A tryptophan on a loop of the target, a zinc/iron-chelating domain-containing protein from Desulfosarcinaceae, lies within reach of two helices of a 74-residue minibinder. All structures here, and all effects on binding, come from a prediction model rather than from laboratory tests.

The target sequence: MTAPLSAIPWNTPALWCEANASLADALRTHWSALAGNHRQARQARRLLESIFPRMDILCEQACPACTDVCCQRAWVWADFRDLLFFHLAGIPPPERQLLSQPGDHCRYAGPDGCRLERLQRPFVCTWYLCPAQMRHLRQTPAEMKKVSESLQLIKRLRREMEASFIEAVA

The starting binder: MKEKFKKMAISSKRQEFIDELVEEVGGGNAEEVIKEVKKYTSFKDLFVAFLKKYPDKAEILRPLYKEFIKEILD

Predicted complex (target, then binder):
């Protein structure tokens, strides 16, 4: 039996708590072997923080009149790379997985936008830009280049942190 | 412990595959890609469906799927 493609990981409070506790335990147990992971997590955090002001501007430009909330359209949930990043960077994970079942409304979508701080959001919530946001970003090519390069580097760091973490905890 | 985290990491491989489909094949139309993703229970069936829907993207889809399967099986 194979899990459905859209199965949401750690979608109950107990599974979510267990996943985060396992990571916390592994970081404590293997602290000295994970110095490189911590450095990569700090780099990823700095890159995210460097693009957040632009993301805020894009949201201000595109979202006030929007009737089609992006969180409800996107396939959004925290994956292993997200949890690993939260723990390595010292970011408190959200209290629960974003969705319980496919098709659910994201529990953190509020009337004034996302209830999560930007660093607490899964990476997909940052890298996905809706068509309206993309139209605005294209009007500033230098900023588009900076955002694109930052997102690609973060994607690479996420892959590298995962691979080196799994090797270190063997 | 290594096997536990390898199993957890499957969630990232799945998310990455979907993200690449949105970026490389959907042309930024995440809603349409996600709608197709929700129809299938296996990555093979999804891949076959995408080859049918986007035949002009086969040269992108095949390496993407091969790399994904390699990562899942390793």
């Amino acid at each position: 039996m194979t899990a459905p493609l859209s199965a949401i990981p750690w979608n109950t409070p107990a599974l979510w708590c267990e996943a985060n506790a396992s990571l916390a335990d592994a970081l404590r147990t293997h602290w000295s072997a994970l110095a490189g992971n911590h450095r990569q997590a700090r780099q990823a955090r700095r890159l995210l923080e460097s693009i957040f002001p632009r993301m805020d501007i894009l949201c201000e430009q595109a979202c006030p009149a929007c009737t089609d909330v992006c969180c409800q359209r996107a396939w959004v949930w925290a994956d292993f790379r997200d949890l690993l990043f939260f723990h390595l960077a010292g970011i408190p994970p959200p209290e629960r997985q974003l969705l319980s079942q496919p098709g659910d409304h994201c529990r953190y979508a509020g009337p004034d936008g996302c209830r999560l701080e930007r660093l607490q959001r899964p990476f997909v919530c940052t890298w996905y830009l809706c068509p309206a946001q993309m139209r605005h970003l294209r009007q500033t090519p230098a900023e588009m280049k900076k955002v694109s390069e930052s997102l690609q580097l973060i994607k690479r760091l996420r892959r590298e942190m995962e691979a080196s973490f799994i090797e270190a905890v063997a | 412990m290594k096997e536990k985290f390898k199993k957890m990491a499957i969630s990232s491989k799945r998310q990455e595959f979907i993200d690449e489909l949105v970026e490389e094949v959907g042309g930024g139309n995440a809603e349409e890609v996600i709608k197709e993703v929700k129809k299938y229970t296996s990555f093979k069936d999804l891949f076959v469906a995408f080859l049918k829907k986007y035949p002009d993207k086969a040269e992108i889809l095949r390496p993407l799927y091969k790399e994904f399967i390699k990562e899942i099986l390793d």

That tryptophan is W75. The binder's first helix runs past it, between the target's F80 at one end and W127 at the other. Each candidate is made from the baseline, the best design so far, and compared with it.

How is the thermodynamic favourability of binding affected by K38→D with T41→S? It is predicted to go up. On the binder's second helix, K38 only grazes the target's G103, whereas the shorter D38 rests against A74. In the following loop, serine stays lightly in touch with the target's P4 and L5, as threonine did. The binder's Q15 also gains hydrogen bonds to the backbone of W75 and W77, suggesting a closer fit. Neither mutation can take sole credit, and both enter the baseline.

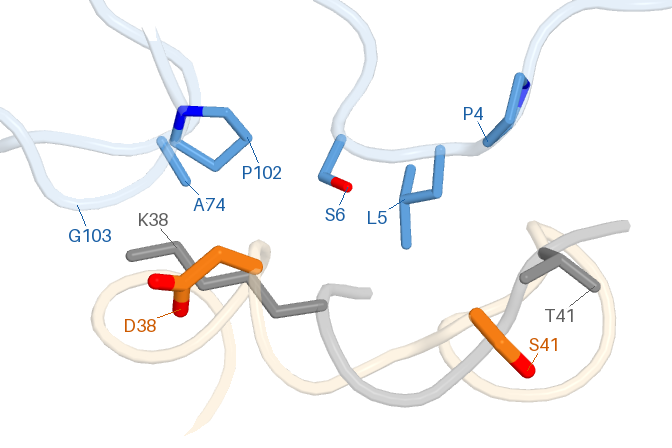
K38→D and T41→S near the target's P4, L5, A74 and G103, with old side chains gray, new ones orange and target residues blue. Here and below, any dashes link polar atoms that lie close in one sampled model; only those that persist from model to model count as bonds in the text.

Should S11→A go into the affinity-maturation round? No; in the model it badly undermines binding. On the first helix, S11 lies against the target's P9 and D79 and hydrogen-bonds to the backbone of F80. Alanine keeps only P9, so the missing hydroxyl probably served as an anchor.

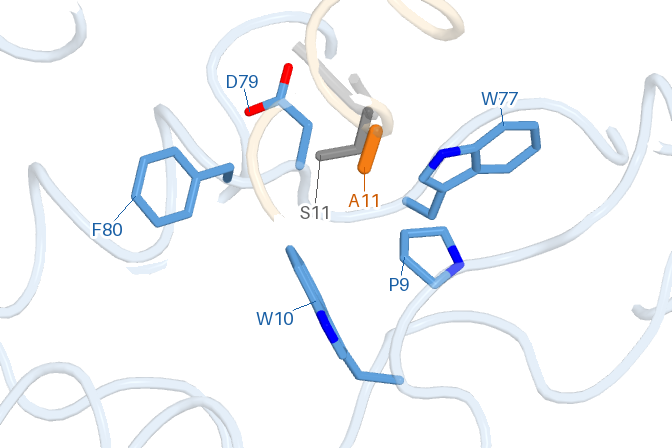
S11→A beside the target's P9, D79 and F80.

Does K13→Y improve binding, or is it a liability? It is predicted to be a serious liability. This first-helix lysine forms a salt bridge with the target's E162, despite the positive R81 nearby. Uncharged tyrosine finds no lasting partner, and the binder's neighbouring R14 loses hydrogen bonds to the target's backbone. Relief from R81 apparently cannot repay these losses.

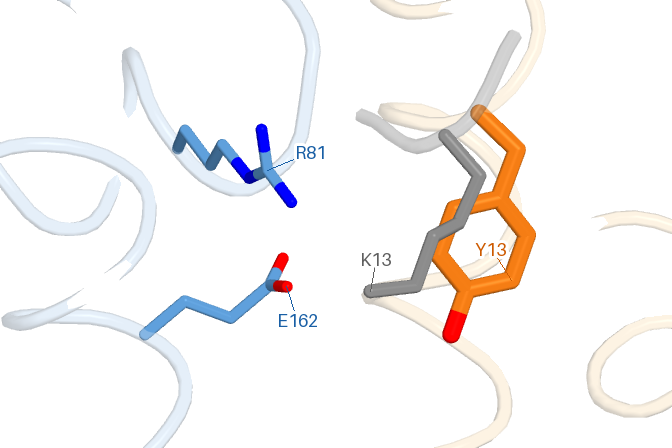
K13→Y with the target's R81 and E162.

What do I34→L and F43→Y together do to the favourability of binding? The model says it rises. On the second helix, leucine gives up a backbone hydrogen bond to W75 but still packs there and adds the target's Y128. On the third, tyrosine keeps phenylalanine's contact with the target's L5 and also reaches W75. Better coverage of these rings may explain the pair's gain, and both are carried forward.

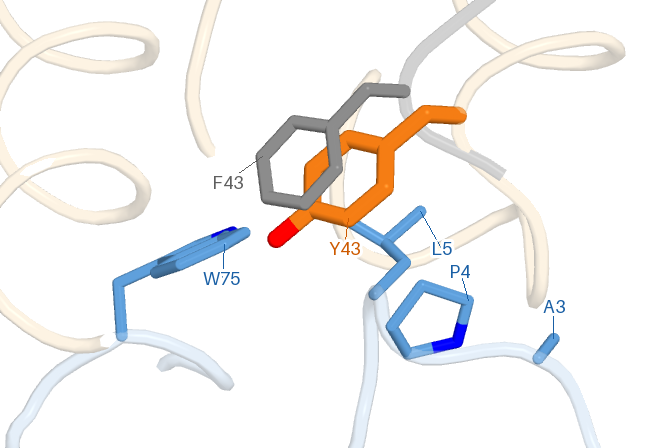
F43→Y with the target's P4, L5 and W75.

Do K4→T and M8→I belong in affinity maturation? No; they are expected to weaken binding sharply. On the first helix, threonine loses K4's hydrogen bond to the target's S22. M8 nestles among the target's W10, A19 and F80, and the shorter, branched isoleucine misses A19. Lost reach could matter at either position.

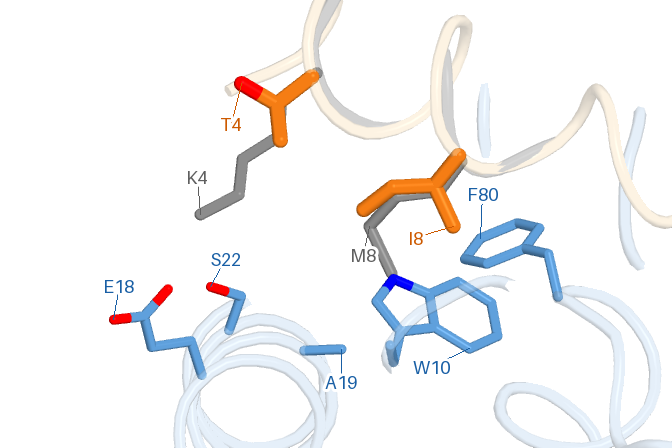
K4→T and M8→I with the target's W10, A19, S22 and F80.

Are E16→Q and E31→M an improvement or a liability? Neither; the pair is predicted to be about neutral. On the first helix, Q16 replaces salt bridges to the target's R81 and R159 with a hydrogen bond to R81. On the second, M31 removes a negative charge near the target's D68 and trades contact with P131 for R73 and Y128. Gains and losses may cancel, and the baseline stands.

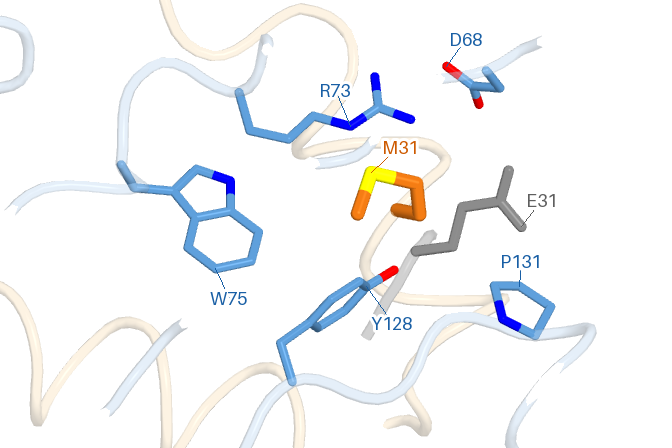
E31→M among the target's D68, R73, Y128 and P131.

How does the favourability of binding respond to S12→T? It falls steeply in the prediction. S12, on the first helix, hydrogen-bonds to the target's E162 and to the backbone of F80 and R81. Threonine keeps these bonds, so they do not explain the fall. Its extra methyl may nudge the helix, since contact with D79 goes and the binder's R14 leaves W75 and W77.

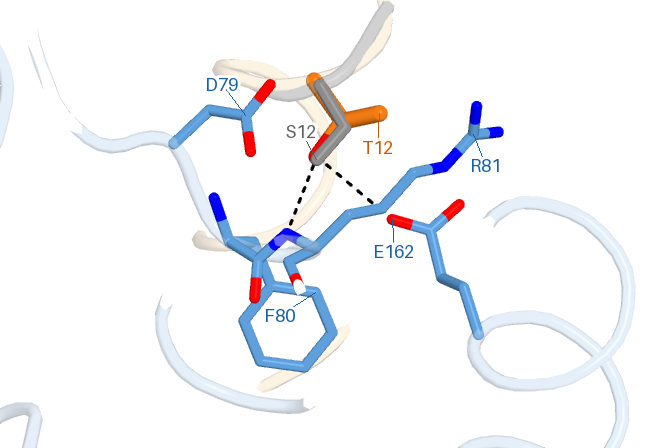
S12→T with the target's D79, F80, R81 and E162.

Should M8→V and Q15→I be taken into maturation? No; the modelled outcome is far worse, and the binder cannot be placed reliably. The mutations replace M8, with its nonpolar contacts, and Q15, which lies against the target's W77 and D79 and bonds to the backbone of W75 and W77. Short, branched side chains may suit these first-helix positions poorly, but there are no trustworthy new contacts to confirm it.

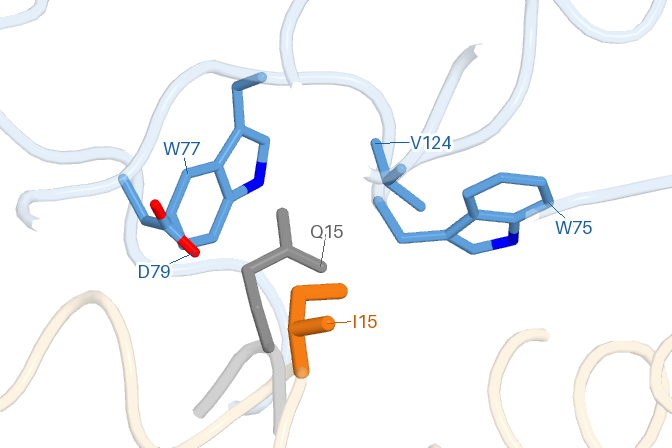
Q15→I with the target's W75, W77, D79 and V124.

Do R14→S and Y40→T help binding or hinder it? They are predicted to hinder it. From the first helix, R14 hydrogen-bonds to the backbone of the target's P4, L5 and A7 and lies against A7, W75 and W77. Serine merely brushes the tryptophans. Binder loop position 40 only skims L5 before and after, making the loss of arginine's long, hydrogen-donating side chain the likelier cause.

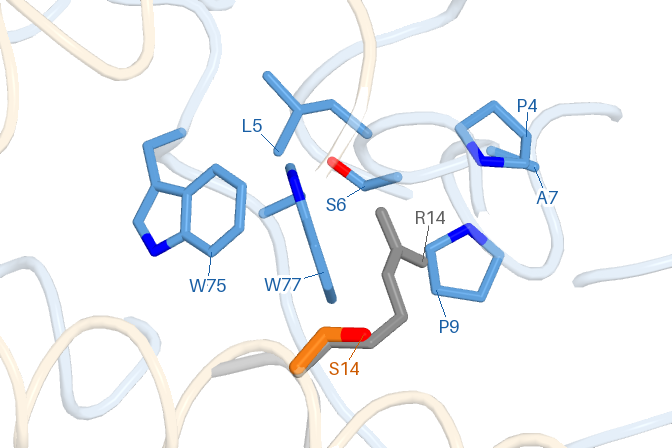
R14→S with the target's P4, L5, A7, W75 and W77.

Which way does the favourability of binding move with Q15→E and Y40→K? It is computed to drop a long way. Glutamate gains salt bridges with the target's R81 and R158, but loses glutamine's backbone hydrogen bonds and puts a negative charge beside D79. The binder's S12 also loses its bond to F80. Position 40 remains marginal, so the new charge at 15 is the main suspect.

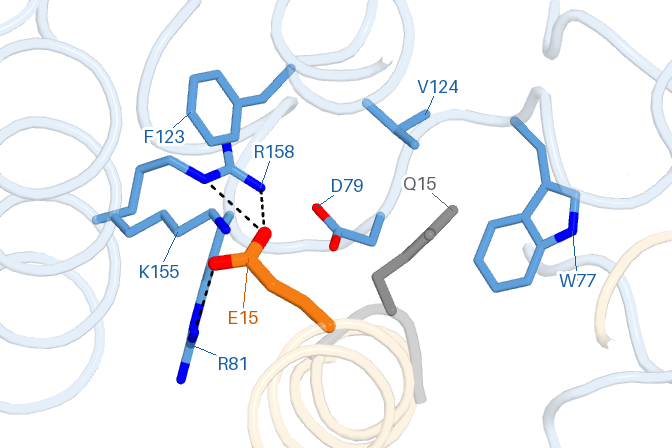
Q15→E with the target's W77, D79, R81 and R158.

Do K13→M and A30→L earn a place in the maturation round? No; predicted binding suffers greatly. On the second helix, leucine extends alanine's contact with Y128 to W75 and W127. Methionine, however, loses the salt bridge to E162 and finds nothing in its place. That echoes tyrosine at 13, although the bulkier leucine may share the blame.

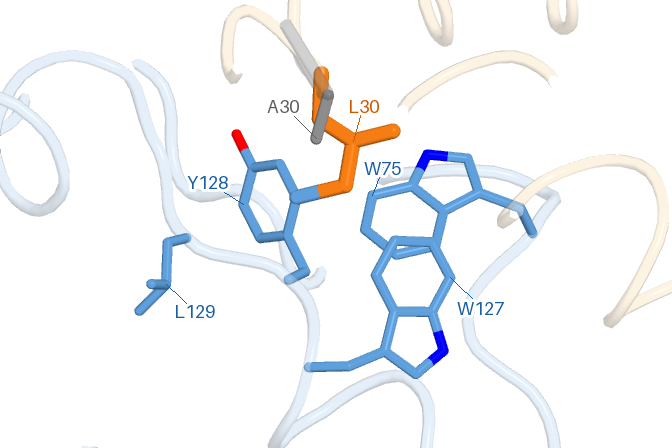
A30→L with the target's W75, W127 and Y128.

Is Y43→A an asset or a liability? The model makes it a major liability. Tyrosine on the third helix packs against the target's L5 and W75, while alanine scarcely reaches A3 and L5. The binder's R14 also loses W75, suggesting that the large ring helps hold this corner together.

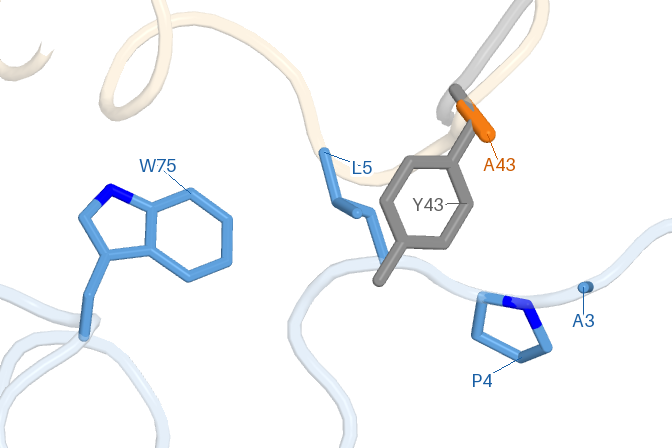
Y43→A with the target's A3, L5 and W75.

How is the favourability of binding affected by K6→M with K35→E? It is predicted to stay about the same. On the first helix, methionine touches the target's I166 just as lysine does. On the second, K35 pairs with the target's D68 but also sits near the positive R73, and glutamate engages neither. Attraction and repulsion may have been roughly balanced, and the baseline is kept.

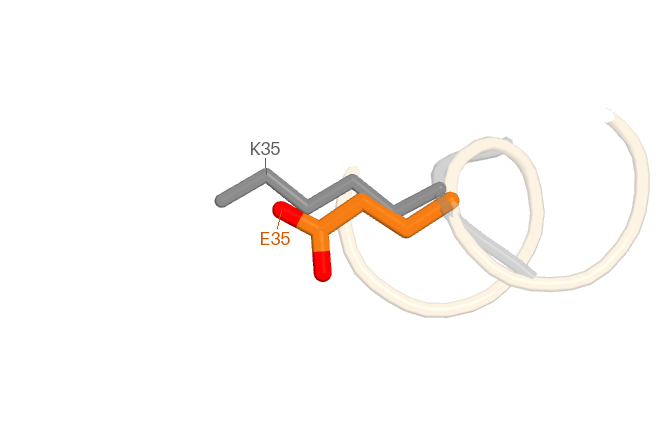
K35→E, with the old binder laid onto the new pose and no target residue close enough to be drawn.

Should F5→V and I18→L go forward to maturation? No; they are expected to undermine binding severely. Both are on the first helix. F5 spans the target's S22, L23, A26, F80, F165 and V169, and valine, though it adds I166, loses S22, L23 and A26. Leucine at 18 shifts from W75 to W77. An underfilled pocket is a plausible cause, but the mutations are not tested separately.

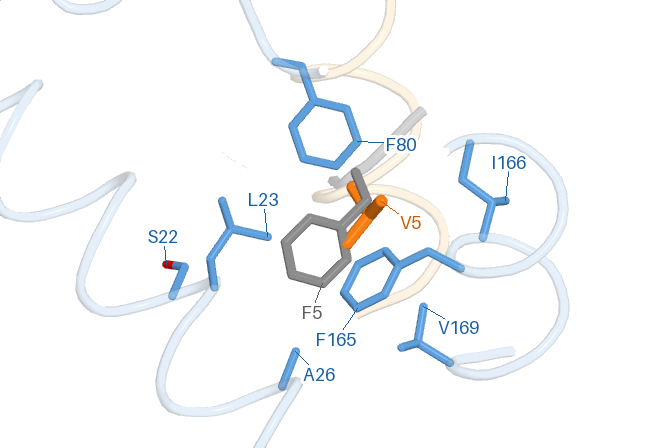
F5→V among the target's S22, L23, A26, F80, F165 and V169.

Do S11→A and Q15→F improve binding, or are they a liability? Together they are a predicted liability. Phenylalanine leaves glutamine's partners for the target's F123, V124, W127 and K155. Alanine touches P9 and W10 but again lacks the hydrogen bond to F80, and the binder's S12 now loses its own bond there too.

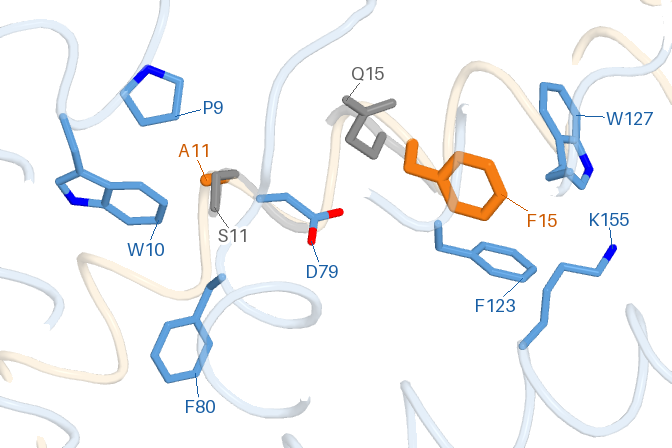
S11→A and Q15→F with the target's P9, F80, F123, W127 and K155.

What does Q15→F alone do to the favourability of binding? It goes up in the model. The ring exchanges glutamine's backbone hydrogen bonds for packing against F123, V124 and W127, and the binder's D19 gains a hydrogen bond to W127. Covering this nonpolar patch seems worth more than the polar contacts surrendered. With S11 intact, the bonds to F80 survive, which points to alanine as the previous candidate's problem. Q15→F joins the baseline.

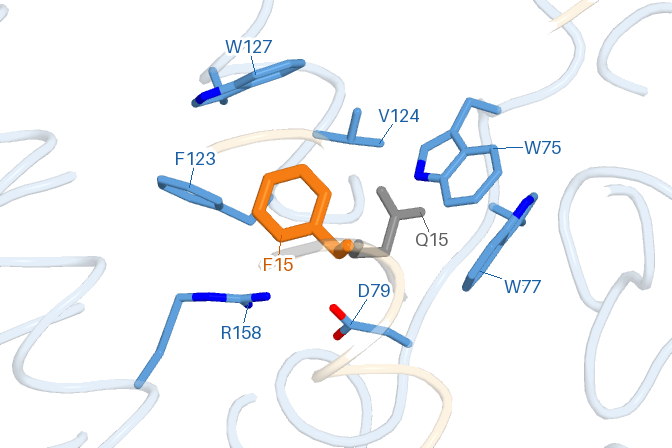
Q15→F with the target's W77, D79, F123, V124 and W127.

The best design overall thus carries Q15→F, I34→L, K38→D, T41→S and F43→Y. It is predicted to bind far better than the starting binder, with a confidently modelled interface.

Its sequence: MKEKFKKMAISSKRFEFIDELVEEVGGGNAEEVLKEVDKYSSYKDLFVAFLKKYPDKAEILRPLYKEFIKEILD

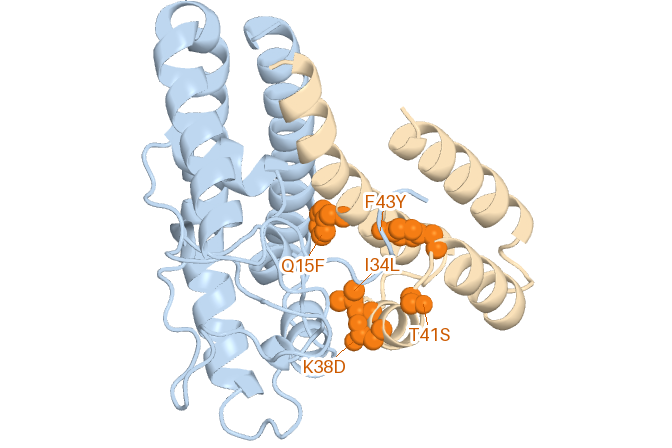
The whole final complex, with the target pale blue, the binder pale orange and the side chains that differ from the start as orange spheres.

For this target, the predictions favor a first helix that combines nonpolar packing with well-placed polar groups. They favor phenylalanine at binder position 15, against the target's F123, V124 and W127. They also support keeping phenylalanine at 5 and methionine at 8 around F80, though these were only changed in pairs. Positions 11 and 12 suit serines, small enough to approach the backbone at F80 and bond to it. Position 14 suits arginine, which reaches the target's N-terminal loop. Lysine is preferred at 13, although its salt bridge to E162 is absent from the final model and may not be the whole reason.

On the other helices, the predictions favor leucine at 34 against W75 and Y128, together with a large aromatic at 43 over L5. Aspartate at 38 and serine at 41 are favored as a pair, while positions 6, 16, 31 and 35 appear tolerant in the combinations tried. The changes to avoid are removing the hydroxyl at 11, adding bulk at 12, shrinking 5, 8, 14 or 43, replacing the lysine at 13 with an uncharged residue, and placing a negative charge at 15 beside the target's D79.